# Reading an antibody interface on a molybdopterin synthase sulfur carrier

The target is the molybdopterin synthase sulfur carrier subunit from Gammaproteobacteria, possibly a single domain of it: MIKVLFFGRLGDIAGAEERKVSVPEQVRTVDDLRQLLGEDGEALAKALNEPQVMVAVNQDLVEWDHVFEDEDEVAFLPPVTGG

The starting binder is an antibody Fv with a heavy and a light chain: VH: EVQLVESGGGLVQPGGSLRLSCAASGYTFSDSQLHWVRQAPGKGLEWIGGIDLIYKVRIFSPKFKGRFTISADTSKNTAYLQMNSLRAEDTAVYYCARVYVETMDFYWGQGTLVTVSS VL: DIQMTQSPSSLSASVGDRVTITCRASSSDEDADHHWYQQKPGKAPKLLIYSDDNLDSGVPSRFSGSRSGTDFTLTISSLQPEDFATYYCQQYDYGWTFGQGTKVEIK

The site combines target strand residues Met54, Ala56 and Leu77 with loop residues, including Phe7, Gln52, the stretch from Asn58 to Leu61, Pro78 and Val80. Heavy CDR-H2 lies along the Asn58 to Leu61 stretch and reaches Phe7, Ala56 and Leu77. Light CDR-L3 covers the area around Met54 and Val80, while CDR-L1 meets Gln52. Numbering runs sequentially along each chain and follows no antibody scheme.

All structures and binding effects here are model predictions, not experimental findings. Each design is built from and compared with the reference, meaning the best design so far, which is initially the starting Fv.

## Heavy I59Y

Heavy Ile59, in CDR-H2, rests against target Leu61. With tyrosine in its place, the design ranks about the same, and the reference stays.

The ring also meets Leu61. Either side chain can apparently supply the nonpolar surface that suits this leucine, and the extra bulk brings no evident benefit.

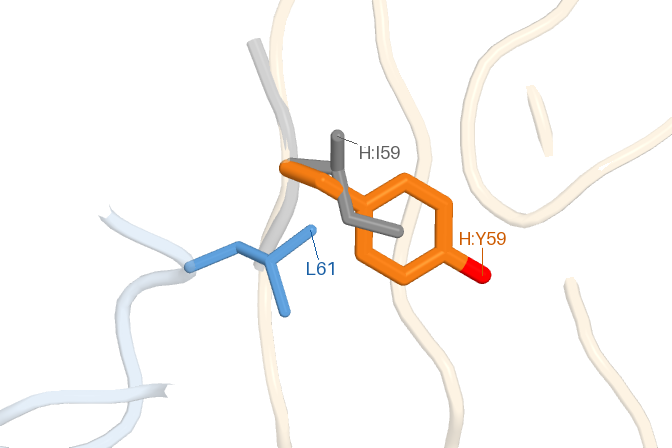
Heavy I59Y beside target Leu61, with the old side chain in gray, the new one in orange and target residues in blue. The close-ups each come from a single predicted structure, whose polar contacts are dashed; the text goes by what most predictions agree on, which may be fewer bonds.

## Light Y94I

Light Tyr94, in CDR-L3, touches target Met54, Leu77 and Val80 and hydrogen bonds to the backbone of Pro78. Replacing it with isoleucine is predicted to impair binding, so tyrosine stays.

Isoleucine contacts target Met54 and Leu61 in a shifted pose. Heavy Val57 picks up target Gln59, but light Asp29 loses its hydrogen bond to target Gln52, and light Tyr92 leaves target Val80. Tyrosine's reach and hydroxyl probably help position the binder in a way that a shorter hydrocarbon cannot.

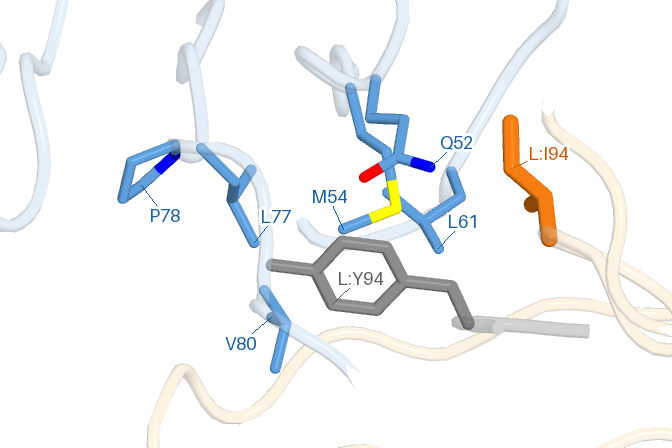
Light Y94I with target Gln52, Met54, Leu61, Leu77, Pro78 and Val80.

## Light D29N

In CDR-L1, light Asp29 sits against target Gln52 and hydrogen bonds to it. Changing it to asparagine leaves predicted binding essentially unchanged, and the replacement is not kept.

Asparagine preserves both interactions. Glutamine can pair with an amide as well as a carboxylate, so the negative charge seems dispensable.

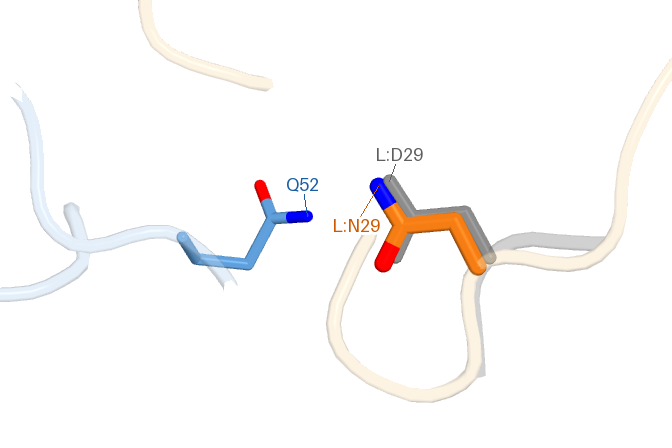
Light D29N next to target Gln52.

## Heavy Y55Q

Heavy Tyr55, in CDR-H2, lies against target Phe7, Leu77 and Pro78. A glutamine here is expected to make a much weaker binder, and it is dropped.

The model cannot place this variant reliably, so there are no new contacts to read. A flexible polar side chain is plausibly a poor substitute for a broad ring on such a hydrophobic patch.

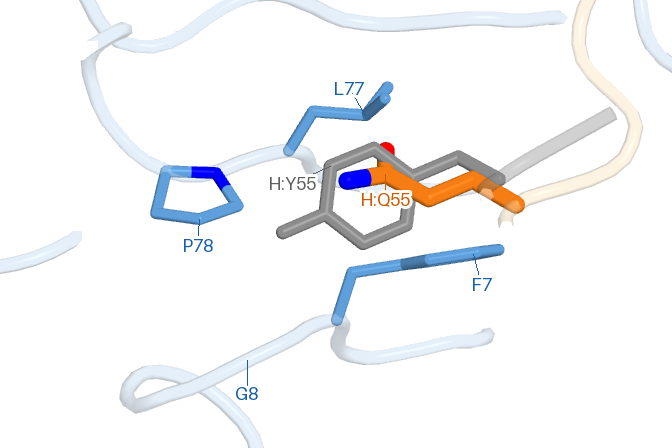
Heavy Y55Q with target Phe7, Gly8, Leu77 and Pro78.

## Light D93Y

Light Asp93, in CDR-L3, only grazes target Gln52, Met54 and Val80. The tyrosine variant ranks roughly level with the reference, which remains in place.

The new ring settles against target Gln52, while neighboring light Tyr92 loses contact with target Val80. The gain and the loss may simply offset each other.

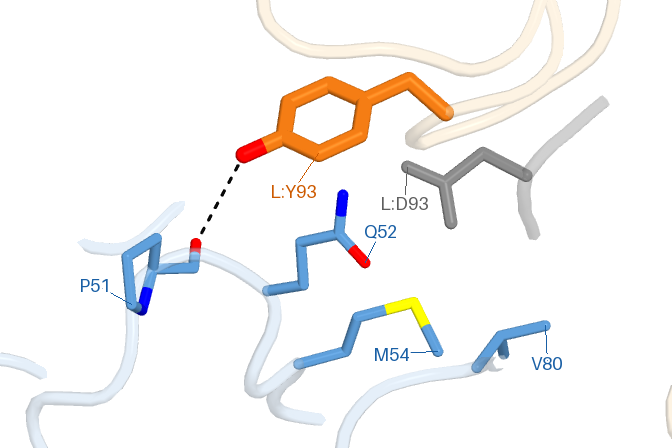
Light D93Y with target Pro51, Gln52, Met54 and Val80.

## Heavy Y55L

This design puts leucine in place of heavy Tyr55, the ring that meets target Phe7, Leu77 and Pro78. It ranks far worse and is discarded.

As with glutamine, the binding geometry is uncertain. Since leucine is nonpolar, hydrophobicity alone appears insufficient. Both replacements lack tyrosine's flat aromatic face, which may be what suits target Phe7, though neither separates the role of the ring from that of its hydroxyl.

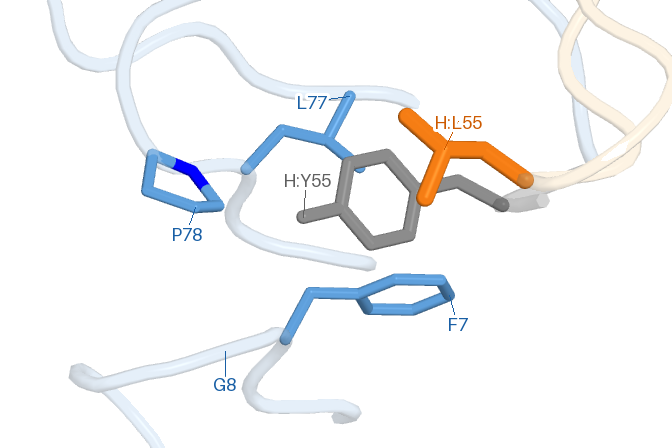
Heavy Y55L with target Phe7, Gly8, Leu77 and Pro78.

## Heavy V57S

Heavy Val57, in CDR-H2, nestles among target Ala56, Leu61 and Leu77. Serine at this position is predicted to impair binding severely, so valine is retained.

No dependable arrangement of the complex emerges. A small polar side chain would probably leave this hydrophobic hollow underfilled, with a hydroxyl facing side chains that cannot hydrogen bond to it.

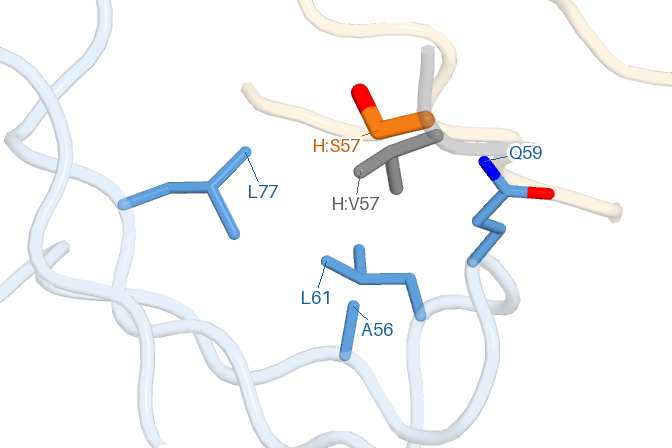
Heavy V57S laid onto the earlier design's pose, with target Ala56, Gln59, Leu61 and Leu77.

## Heavy Q33F

Heavy Gln33, in CDR-H1, makes only glancing contact with target Val80. Replacing it with phenylalanine is expected to hurt, and the reference is unchanged.

The prediction gives no trustworthy placement, which leaves the cause open. Phenylalanine might look like a natural partner for valine, but the position may need some polarity or lack room for that ring.

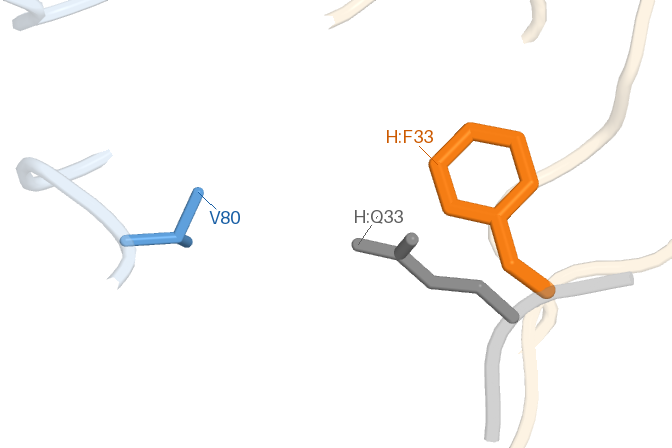
Heavy Q33F near target Val80.

## Light Y92F

Light Tyr92, in CDR-L3, leans on target Val80. Phenylalanine, which removes only the hydroxyl, is predicted to improve binding greatly. This design becomes the reference.

Phe92 touches the same valine, so the contacts do not explain the size of the gain. One possibility is that the hydroxyl was costly to strip of water and found no compensating partner at the interface.

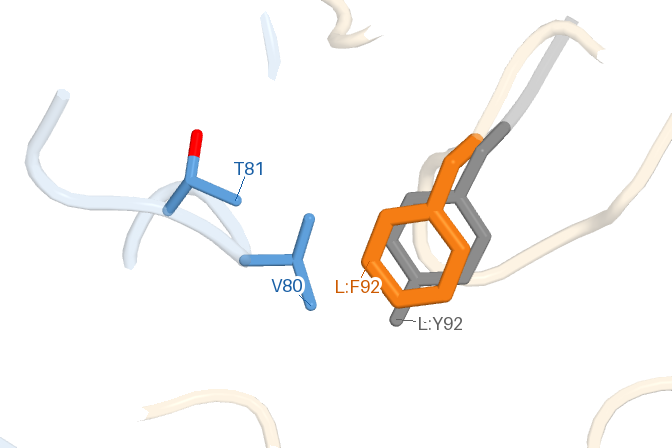
Light Y92F with target Val80 and Thr81.

## Heavy V57F

Here phenylalanine replaces heavy Val57, which contacts target Ala56, Leu61 and Leu77. The design is expected to be a far weaker binder than the new reference and is set aside.

The ring meets target Phe7 and Leu77 but no longer Ala56 or Leu61. Heavy Tyr55 loses target Pro78, and heavy Arg58 loses its hydrogen bond to the backbone of target Asn58. Phenylalanine seems too bulky for the hollow, disturbing the surrounding loop. Together with serine, it suggests that both size and chemistry matter here.

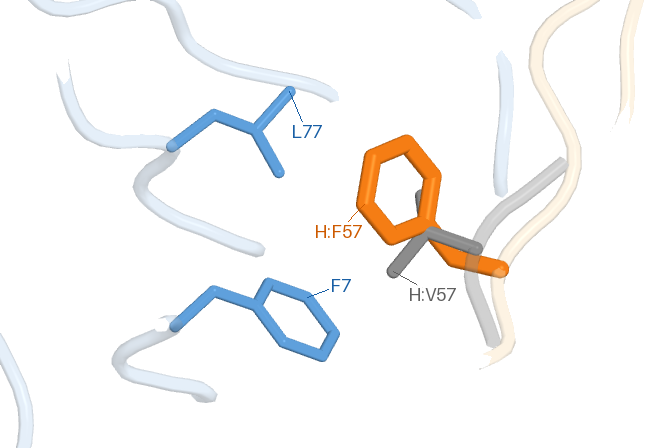
Heavy V57F with target Phe7 and Leu77, showing the old binder laid onto the new pose.

## Heavy Q33H

Histidine now replaces heavy Gln33, at the fringe of target Val80. The design ranks better and takes over as the reference, carrying light Y92F with it.

His33 still only brushes target Val80, and heavy Val101 in CDR-H3 loses its contact with that residue, so the contacts offer no explanation. Histidine is smaller and more polar than the phenylalanine tried earlier, and it may better support the nearby loops.

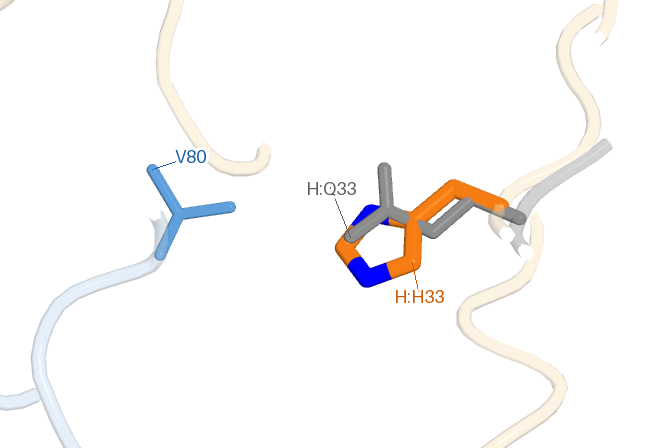
Heavy Q33H near target Val80.

## Heavy I59N

Heavy Ile59, the partner of target Leu61, is changed to asparagine. This is expected to hurt considerably, and isoleucine stays.

Asparagine still reaches Leu61, but adjacent heavy Arg58 loses both its hydrogen bond to the target Asn58 backbone and its packing against target Gln59. Given that tyrosine was tolerated, the position probably needs a substantial nonpolar surface, which may also steady its neighbor.

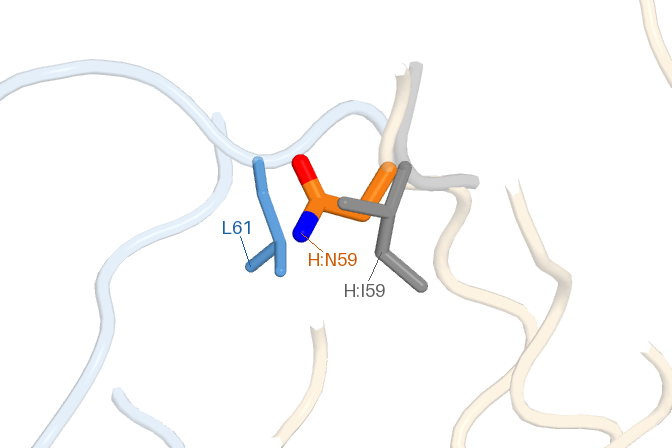
Heavy I59N beside target Leu61.

## Light D93L

Leucine replaces light Asp93, which skims target Gln52, Met54 and Val80. Predicted binding is strongly impaired, so the replacement is not carried forward.

Leu93 makes only marginal contact with target Gln52 and Val80. On the other chain, heavy Arg58 again loses its hydrogen bond to target Asn58 and its packing against Gln59. The effect may be indirect, through loop shape or docking angle. Losing the charge is unlikely to be the whole cause, since tyrosine was tolerated in an earlier reference.

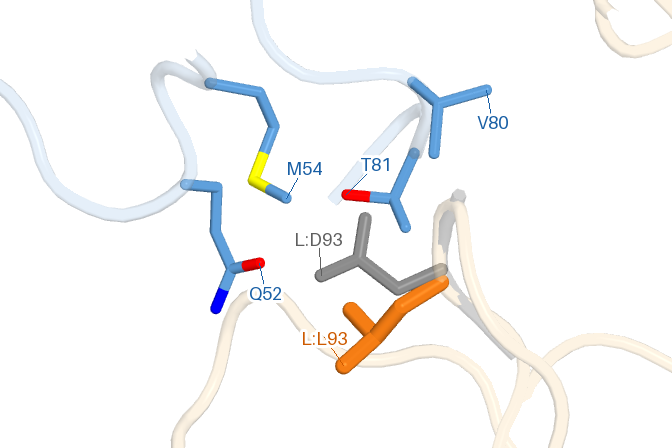
Light D93L with target Gln52, Met54, Val80 and Thr81.

## Heavy V57I

Heavy Val57, set among target Ala56, Leu61 and Leu77, grows by one carbon to isoleucine. The result is expected to be a stronger binder and becomes the reference, retaining heavy Q33H and light Y92F.

Isoleucine keeps valine's partners and adds target Phe7 and Gln59, although heavy Tyr55 gives up target Leu77 and Pro78. It likely fills the hollow more completely while preserving valine's branched shape, avoiding both serine's polarity and phenylalanine's bulk.

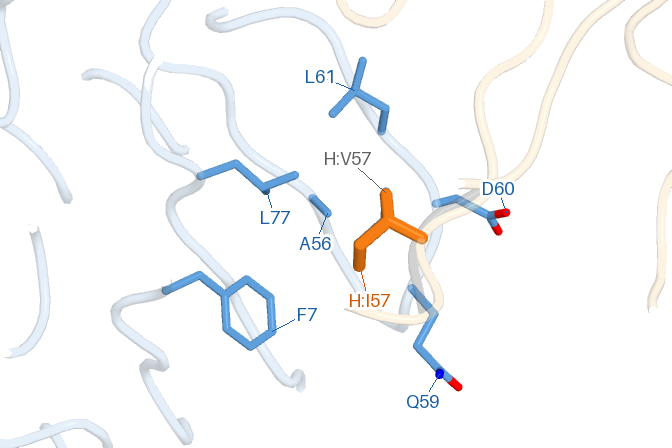
Heavy V57I with target Phe7, Ala56, Gln59, Asp60, Leu61 and Leu77.

## Heavy R58N

Heavy Arg58, in CDR-H2, forms a salt bridge with target Asp60, lies against Gln59 and hydrogen bonds to the Asn58 backbone. Its own backbone pairs with those of target Gln59 and Leu61. With asparagine here the design ranks much worse, so arginine remains.

The backbone pairing survives, and the new side chain hydrogen bonds to target Asp60. The salt bridge and the other interactions disappear. Arginine's length and positive charge both seem useful along this loop.

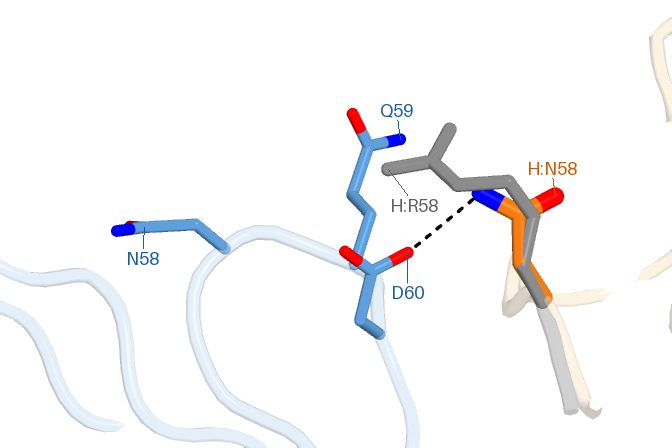
Heavy R58N with target Asn58, Gln59 and Asp60.

## Light F92I

Light Phe92 rests on target Val80. Swapping it for isoleucine is predicted to impair binding sharply, and phenylalanine is kept.

The model finds no convincing fit for this variant. Both tyrosine and phenylalanine reach the valine, which suggests that a ring matters, either for that contact or for supporting CDR-L3.

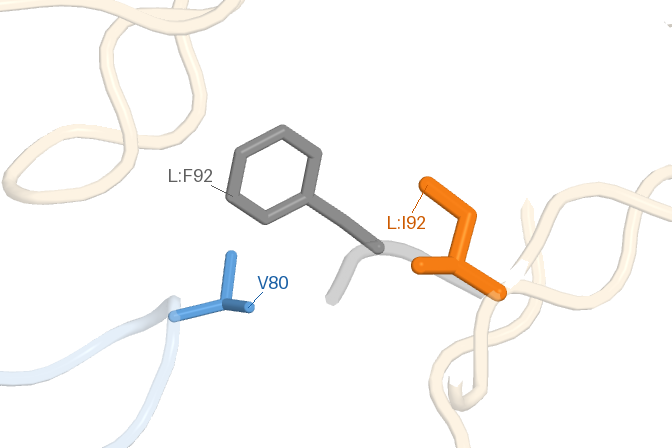
Light F92I beside target Val80.

## Light D31S

In the current reference, light Asp31 of CDR-L1 lightly brushes target Pro51 and Gln52. Serine makes little difference to the ranking and is not adopted.

Ser31 sits against target Gln52 and hydrogen bonds to it. At this polar edge, a new hydrogen bond may do little more than replace one with water.

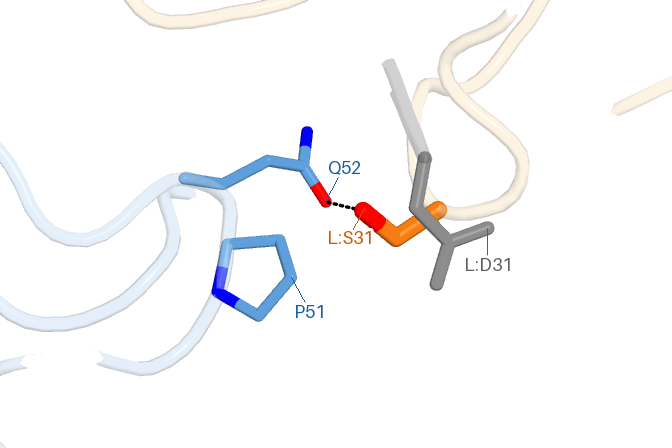
Light D31S with target Pro51 and Gln52.

## What this target wants

The best design overall carries heavy Q33H/V57I and light Y92F. It ranks far better than the start, and its interface is modelled with confidence.

Its sequence is: VH: EVQLVESGGGLVQPGGSLRLSCAASGYTFSDSHLHWVRQAPGKGLEWIGGIDLIYKIRIFSPKFKGRFTISADTSKNTAYLQMNSLRAEDTAVYYCARVYVETMDFYWGQGTLVTVSS VL: DIQMTQSPSSLSASVGDRVTITCRASSSDEDADHHWYQQKPGKAPKLLIYSDDNLDSGVPSRFSGSRSGTDFTLTISSLQPEDFATYYCQQFDYGWTFGQGTKVEIK

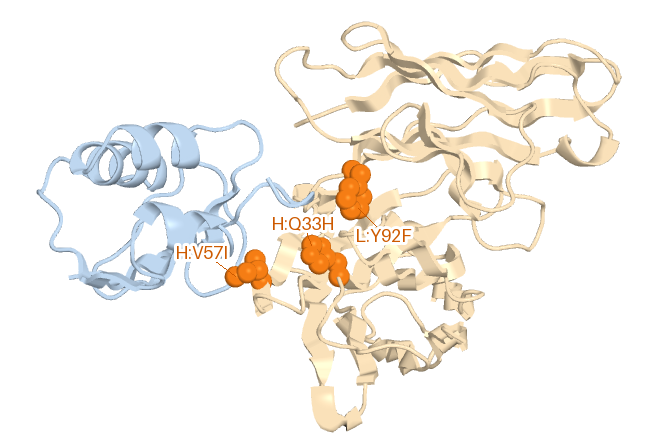
The whole final complex, with the target in pale blue, the binder in pale orange and side chains that differ from the start as orange spheres.

The predictions favor an interface carried by heavy CDR-H2 and light CDR-L3. On the heavy chain, they favor tyrosine at 55 against target Phe7, and isoleucine at 57 in the hollow lined by target Ala56, Leu61 and Leu77. Position 58 is best served by arginine's long, positive side chain reaching target Asp60, and 59 by isoleucine or tyrosine against target Leu61. Backbone hydrogen bonds from heavy Lys56 and Arg58 also tie the loop to the target. Histidine is preferred at heavy 33, for reasons that remain unclear.

On the light chain, the predictions favor phenylalanine at 92 against target Val80, and tyrosine at 94, which spans target Met54, Leu77 and Val80 while bonding to the Pro78 backbone. The modest polar replacements at light 29 and 31, near target Gln52, matter little.

The predictions argue against trading the rings at heavy 55, light 92 or light 94 for aliphatic side chains, and against the polar replacements tried at heavy 55, 57 and 59. They also disfavor shortening heavy Arg58 to asparagine, placing phenylalanine at heavy 33 or 57, and putting leucine at light 93. Where the target is hydrophobic, the preference is for a closely matched shape, since extra nonpolar bulk alone is no reliable gain.